# A Nanobody on a Toxin's Tryptophan Strand

The most distinctive feature of this site is a tryptophan, set on a strand of a bacterial toxin domain where a binder can reach both its side chain and its backbone. Beside it, a helix offers a phenylalanine and a glutamate. The starting binder was a nanobody, a single antibody domain that contacts its target mostly through three loops, CDR1 to CDR3.

Target, the toxin domain: MPPPKIYNWNADKNQLLLKERGISFERIVFEISLGNELDVVLHPNQEKYPGQMISMVEVDGYICAVPFVETDSEIFLKTIIPSRKATKTYRSKS

Starting nanobody: QVQLVESGGGLVQAGGSLRLSCAASGRTFNILYMAWFRQAPGKEREFVAAVEWDGGTIYADSVKGRFTISRDNAKNTVFLQMNSLKPEDTAVYYCAAMVLRTSGGRESLRIYWGQGTQVTVSS

The two are predicted to dock like this:
Amino acid sequence: MPPPKIYNWNADKNQLLLKERGISFERIVFEISLGNELDVVLHPNQEKYPGQMISMVEVDGYICAVPFVETDSEIFLKTIIPSRKATKTYRSKS
Amino acid sequence: QVQLVESGGGLVQAGGSLRLSCAASGRTFNILYMAWFRQAPGKEREFVAAVEWDGGTIYADSVKGRFTISRDNAKNTVFLQMNSLKPEDTAVYYCAAMVLRTSGGRESLRIYWGQGTQVTVSS
């Protein structure tokens, strides 16, 4: 059984996301726990963002792309990007 | 840091009822929600129900109308009333709590899990 993971994020970034986009990292982790992480992909620009992954999380019928980095026991969430393009892609695969 | 203890599982005939309890102890401030999940043999763990700190509830479609989640915040305890039980409800039921910590300009969220309680519904 893998060890429990801890989700981390910058507190100021979280407040900015709430203010500007109406979404928080707590909400993302809640949706992941419900089974709404539809996919996890490698960031397409590994030269600029080495080791960064992107979680595709469904929230209120919309897909959020959530870049993160991961260690053995911790996941650091970078930001939350609501995406019309990702919504089209991942809703058709469900 | 947070310990979760489930109770109330057992054997029941189809159509019957059970009430599960989960008590949280330890450093229990900033619990954002508590939830029940279940896992049948050979299947992945699936969401059953959650209650938020403000009393909002969420249910999996498979249990809506039959199961009720509630929370006693004074005791950090969550309950799952399971009515009209079916054989497909047979599983180990796990309690979970999402706990937020803030330190040094970072926020950390961890999900704590109980050990599980067996529910068996016979036809």

Residues are numbered sequentially along each chain shown. Every structure and every outcome below was computed by a model, not measured at the bench, so whether any of these designs really binds is unknown.

The tryptophan is the target's W9. In the starting model, the binder's CDR3 ran alongside its strand, with backbone hydrogen bonds from L109 to Y7, E107 to W9 and G105 to A11. The binder's Y33, I58 and M98 covered the target's F30, while L32 lay against E26. Each variant below was built on the incumbent, the best design so far, and replaced it only if predicted to be better.

## CDR3 beside W9 and V29

One variant combined I58L in CDR2 with L109S in CDR3. It was expected to be a far weaker binder, and the incumbent stayed. I58 had rested on the target's F30, and L109 on W9, E26 and V29. No reliable model of the new complex emerged, so the new contacts are unknown. Serine's small, polar side chain probably suited L109's greasy surroundings poorly.

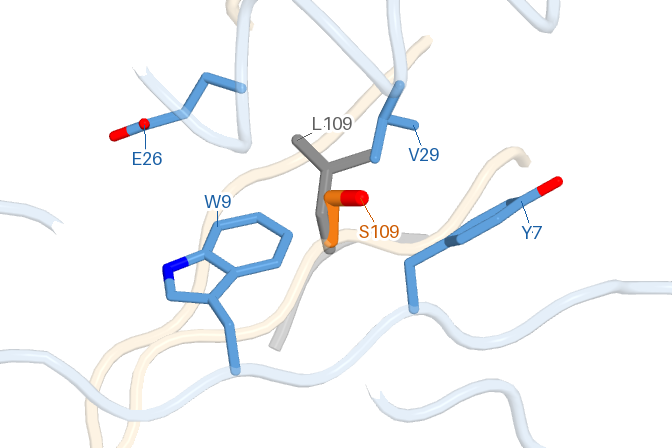
L109S beside the target's Y7, W9, E26 and V29, with the old side chain gray, the new one orange and the target's residues blue. Here and below, any dashes link polar atoms that lie close in one sampled model; the discussion ignores those that don't recur across predictions.

The next variant paired R106M with L109Y, both in CDR3. The modelled interface deteriorated severely. R106 had lain against the target's F76, and L109 had filled the space by W9 and V29. The replacements could not be placed with confidence; tyrosine's bulk may have been hard to fit where leucine had been.

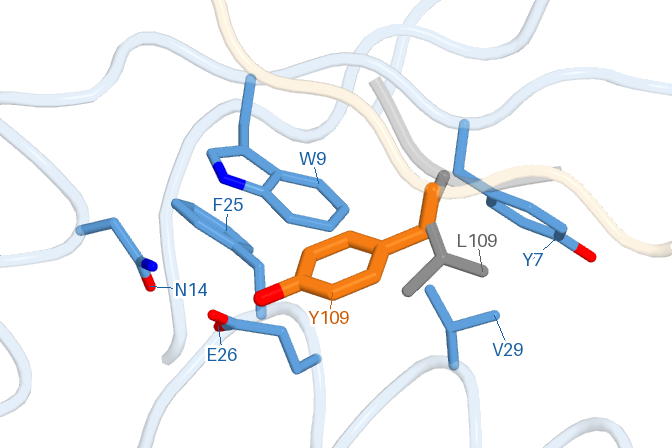
L109Y, laid onto the incumbent's pose, near the target's Y7, W9, E26 and V29.

M98L and G105W changed two more CDR3 positions. Together they were expected to make a weaker binder. L98 still touched the target's F30 but lost V29. W105 kept the backbone hydrogen bond to A11 and added contacts with N10 and F76. Those extra contacts did not translate into a better prediction, and the contacts do not fully explain why.

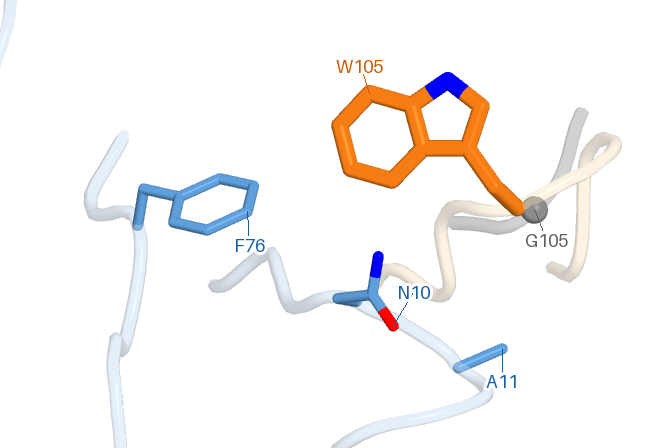
G105W beside the target's N10, A11 and F76.

R106E was then combined with L109F. This variant, too, was predicted to be much weaker than the incumbent. R106E reversed the charge of a side chain that had lain along F76, while L109F put an aromatic ring in leucine's place. Without a dependable model, the damage cannot be divided between them, though the ring's size is a plausible contributor.

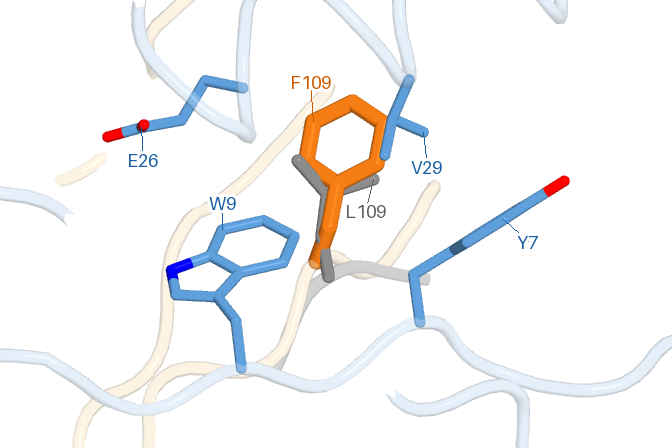
L109F near the target's Y7, W9, E26 and V29.

## From the F30 helix to N14

Y33H in CDR1 came with L100F in CDR3. The modelled interface deteriorated by a large margin. Y33 had packed against the target's F30 and hydrogen-bonded to S33; L100 had sat on W9. The new arrangement was too uncertain to read. Histidine is smaller and more polar than tyrosine, so it may have covered F30 less well.

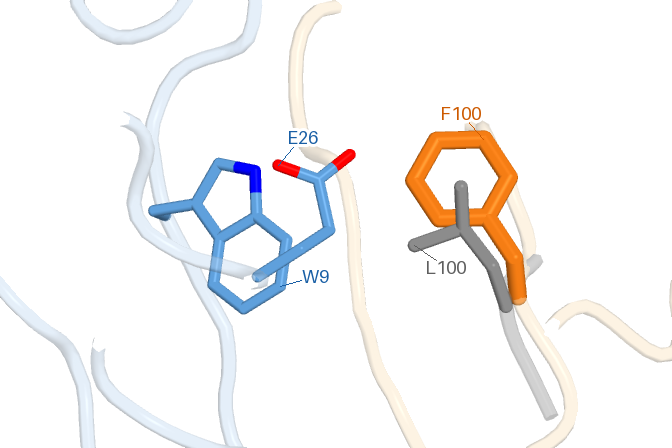
L100F near the target's W9 and E26.

R106M and E107I altered neighboring CDR3 residues. The pair was predicted to bind far more weakly. E107 had been a hub, with a backbone hydrogen bond to W9, further hydrogen bonds to W9 and N14, and packing on W9 and A11. Isoleucine's side chain cannot form hydrogen bonds, a likely cost here, although no reliable complex was available to confirm it.

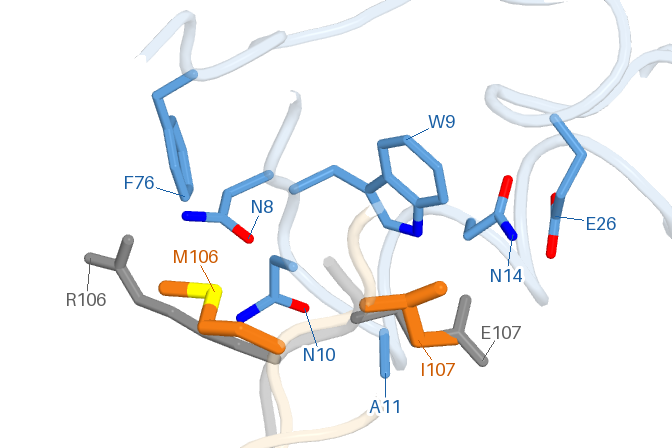
R106M and E107I among the target's W9, A11, N14 and F76.

S108I was paired with I111V, a slight trimming near the end of CDR3. The prediction was for a weaker binder. S108 had hydrogen-bonded to the target's N8, whereas I108 only packed against it. V111 made marginal contact, as I111 had. R106 gained a hydrogen bond to N8 and packing on W9, yet this did not rescue the result. With one polar contact to N8 lost and another gained, the contacts alone do not account for the decline.

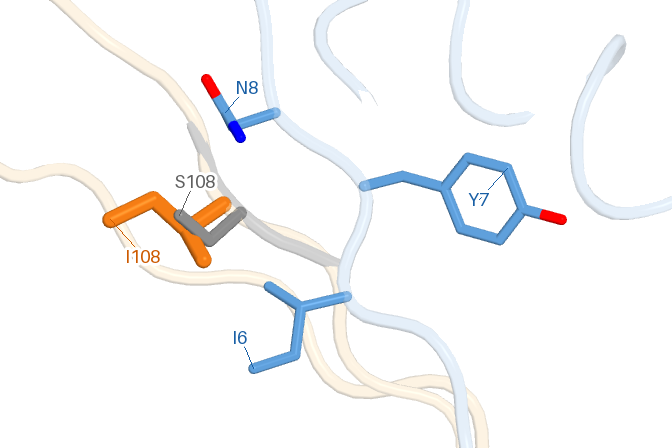
S108I beside the target's I6, Y7 and N8.

Y33F removed only a hydroxyl group, and L109M exchanged one greasy side chain for another. The modelled interface nevertheless deteriorated. F33 still packed on F30 but lost the hydrogen bond to S33. M109 kept all of leucine's listed contacts. S108's hydrogen bond to N8 also disappeared. The lost polar contacts are a reasonable explanation, but the two replacements were not separated.

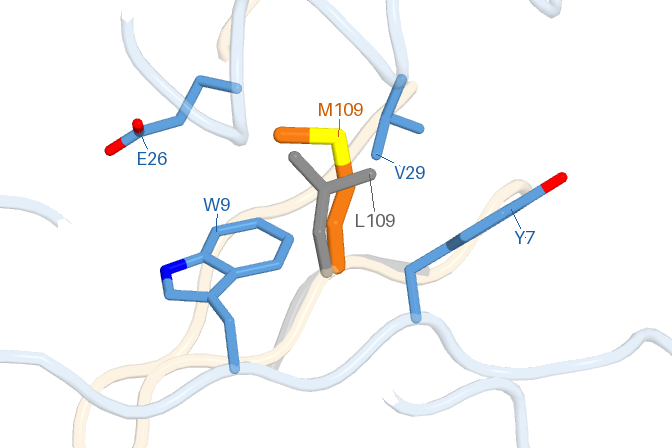
L109M beside the target's Y7, W9, E26 and V29.

L32I in CDR1 joined E107V in CDR3. This variant was expected to be a far weaker binder. L32 had packed on the target's E26, and E107 had held W9 and N14. The model gave no settled picture of the replacements. Valine, like any purely hydrocarbon side chain, could not supply the hydrogen bonds that glutamate had offered.

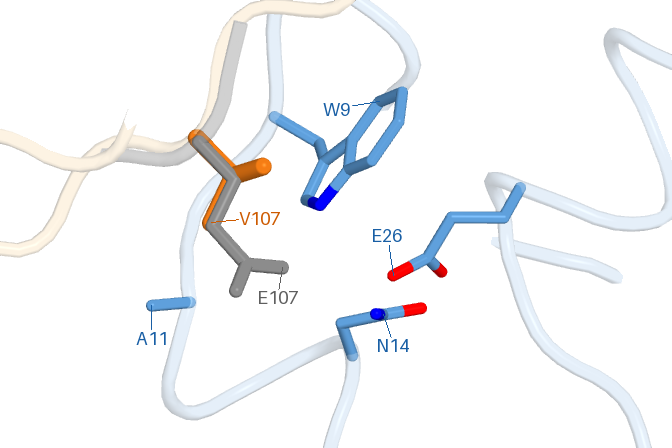
E107V near the target's W9, A11, N14 and E26.

## The corner between E26 and N14

L32T and E107Q revisited the same two positions. Together they were expected to make a stronger binder, and this variant became the incumbent. T32 no longer had a steady target contact. Q107 kept every hydrogen bond and packing contact of E107, but without placing a negative charge close to the target's E26. Relief of that repulsion probably helped, though L32T was never tested apart from it.

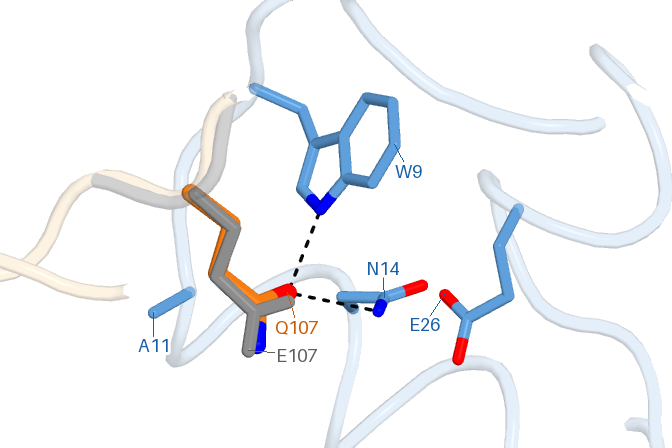
E107Q beside the target's W9, A11, N14 and E26.

D54R in CDR2 was next combined with Q107Y. The modelled interface deteriorated drastically against the new incumbent. D54 had made no steady contact, while Q107 had bonded to W9 and N14. Tyrosine is bulkier than glutamine and carries a different polar group, so it may not have fitted the same role. No convincing model was available to test that idea.

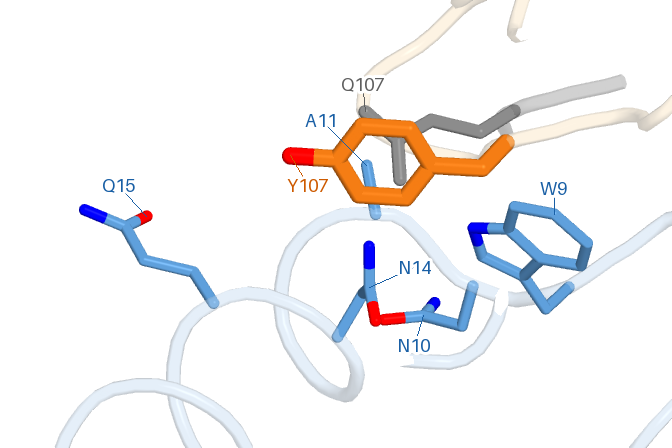
Q107Y, laid onto the incumbent's pose, near the target's W9, A11 and N14.

I58D accompanied I111V. The variant was predicted to be far weaker. I58 had packed on the target's F30, while I111 had only brushed V29 and S33. Putting a charged aspartate against an aromatic ring was probably unfavorable, but the complex could not be modelled reliably and the pair was not split.

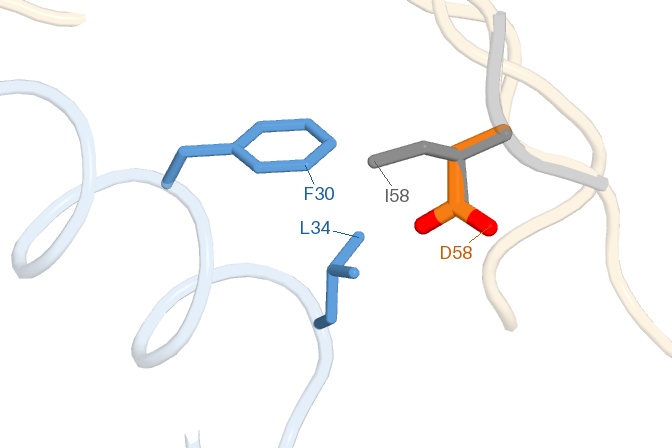
I58D, laid onto the incumbent's pose, facing the target's F30 and L34.

## The F30 face and the N8 strand

Y33D in CDR1 was made alongside T102W in CDR3. The variant was predicted to be a much weaker binder. Y33 had packed on F30, and T102 had made only a glancing contact with A11. Aspartate offers charge instead of an aromatic surface, probably a poor match for F30. Where W102 would settle remained unclear.

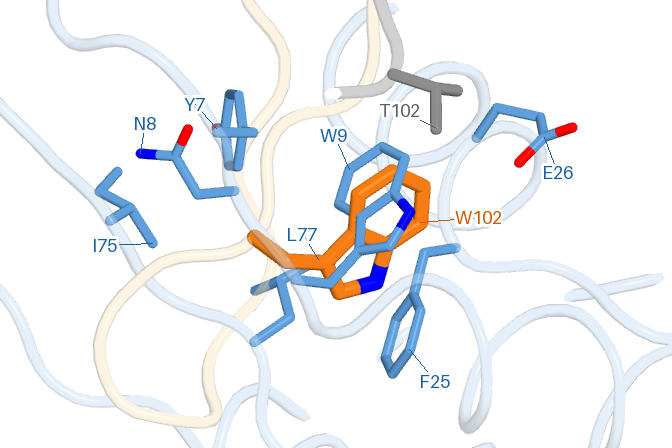
T102W, laid onto the incumbent's pose, near the target's Y7, W9 and E26.

Y33S and S108I changed both the F30 and N8 contacts. The modelled interface deteriorated sharply. Y33 had packed on F30, and S108 had hydrogen-bonded to N8. Serine is probably too small to cover F30 as tyrosine had. That remains an inference, since the predicted complex was not dependable and S108I may have added to the loss.

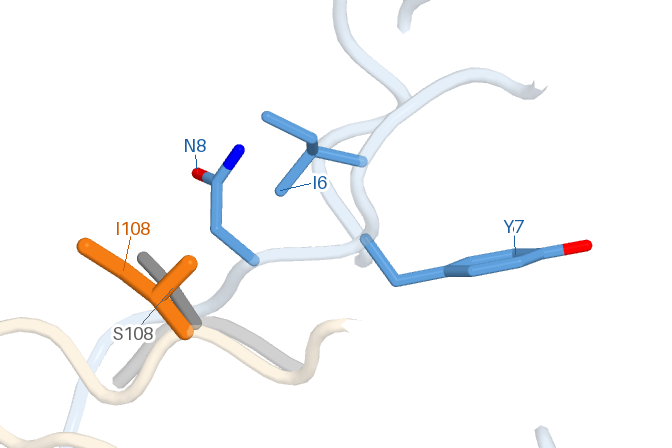
S108I near the target's I6, Y7 and N8.

Y33I was also tried with S108I. This variant was expected to be a far weaker binder. Isoleucine is greasy but lacks tyrosine's aromatic ring, which may matter against F30. Again no trustworthy arrangement appeared, and S108I could have contributed to the decline.

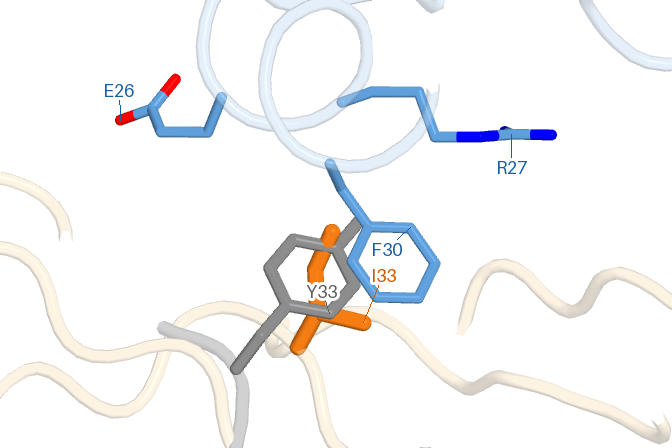
Y33I near the target's E26, R27 and F30.

S108R was paired with L109I. The variant was predicted to be far weaker than the incumbent. S108 had hydrogen-bonded to N8, while L109 had packed on W9 and V29 and made a backbone hydrogen bond to Y7. Arginine brought a positive charge to a position that had held a neutral side chain, a plausible strain. The uncertain model left the share due to L109I unresolved.

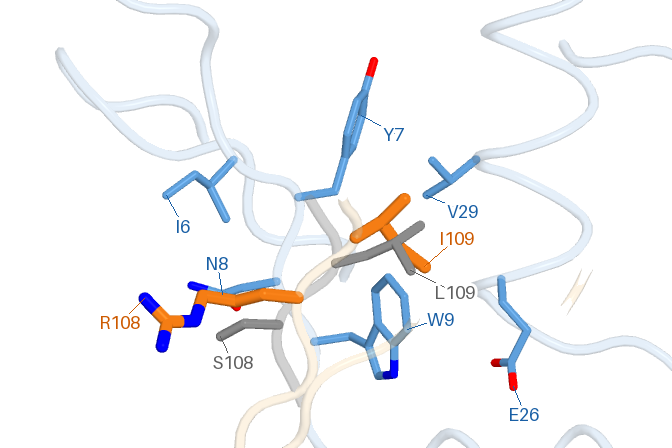
S108R and L109I near the target's Y7, N8, W9 and V29.

## Along the strand from A11 to I6

L100V and G105K replaced two CDR3 residues. The modelled interface improved, and the variant became the incumbent. V100 still packed on W9 and now also touched E26. K105 kept the backbone hydrogen bond to A11 and added a salt bridge with the target's D12. R106 gained a hydrogen bond to N8. The opposite charges of K105 and D12 offer a likely reason, but L100V may have helped too.

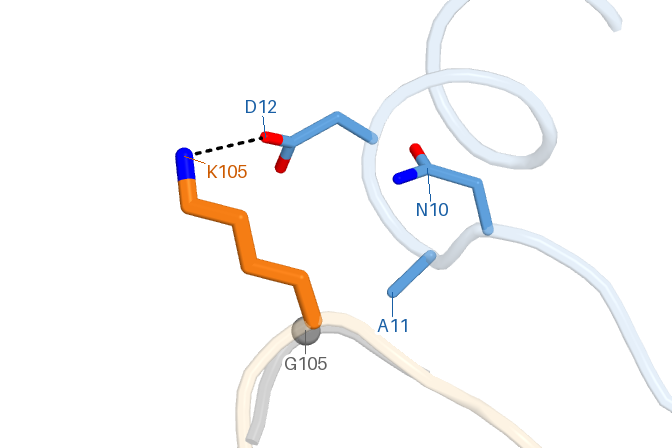
G105K beside the target's N10, A11 and D12.

M98F and S108Y were then introduced together. The result was expected to be a stronger binder than the incumbent, which it replaced. F98 packed on F30 and S33, giving up M98's contact with V29. Y108 exchanged a hydrogen bond to N8 for packing on both I6 and N8. R106 gained packing on W9 while losing its packing on N8. Broader aromatic contact probably helped, though neither replacement can claim the gain alone.

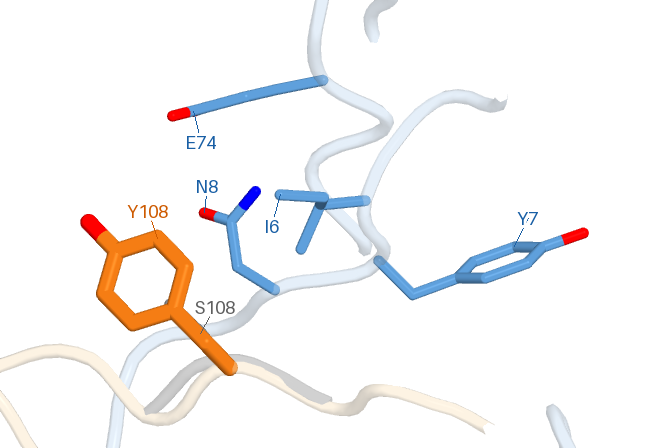
S108Y near the target's I6, Y7, N8 and E74.

That last variant was the overall best, and it was predicted to bind far more strongly than the starting nanobody.

Final nanobody: QVQLVESGGGLVQAGGSLRLSCAASGRTFNITYMAWFRQAPGKEREFVAAVEWDGGTIYADSVKGRFTISRDNAKNTVFLQMNSLKPEDTAVYYCAAFVVRTSGKRQYLRIYWGQGTQVTVSS

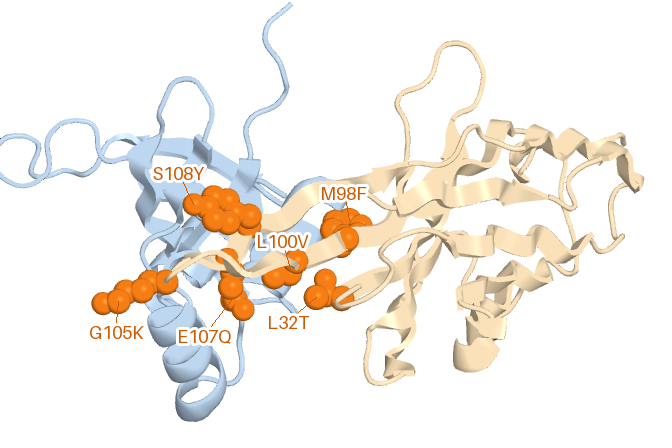
The whole final complex, with the target pale blue, the binder pale orange and the side chains that differ from the start shown as orange spheres.

## What this target wants from a binder

The predictions favor a CDR3 that keeps its backbone hydrogen bonds to the target's Y7, W9 and A11. Around that frame, position 107 appears to need a neutral, polar side chain: glutamine served W9 and N14 without glutamate's charge near E26, while isoleucine, valine and tyrosine all appeared in losing variants. Position 109 favors leucine. Serine, tyrosine, phenylalanine, methionine and isoleucine all fared worse there, though always with a companion change.

The target's F30 wants greasy and aromatic cover. Tyrosine at 33, isoleucine at 58 and phenylalanine at 98 supplied it in the final model. Every replacement tried at 33 or 58 sat in a losing variant, so both are best left alone, and charge there is best avoided. Position 100 suits a compact aliphatic residue against W9, with valine in the final design.

Along the strand, tyrosine at 108 packed on I6 and N8, whereas isoleucine and arginine appeared only in weaker predictions. Arginine at 106 is worth keeping: the final model showed it reaching N8, W9 and F76 and forming a salt bridge with E74. Lysine at 105 is favored more tentatively, because its salt bridge with D12 was absent from the final model's contacts. Above all, the predictions favor avoiding negative charge facing E26 and greasy side chains at 107 that abandon the hydrogen bonds to W9 and N14.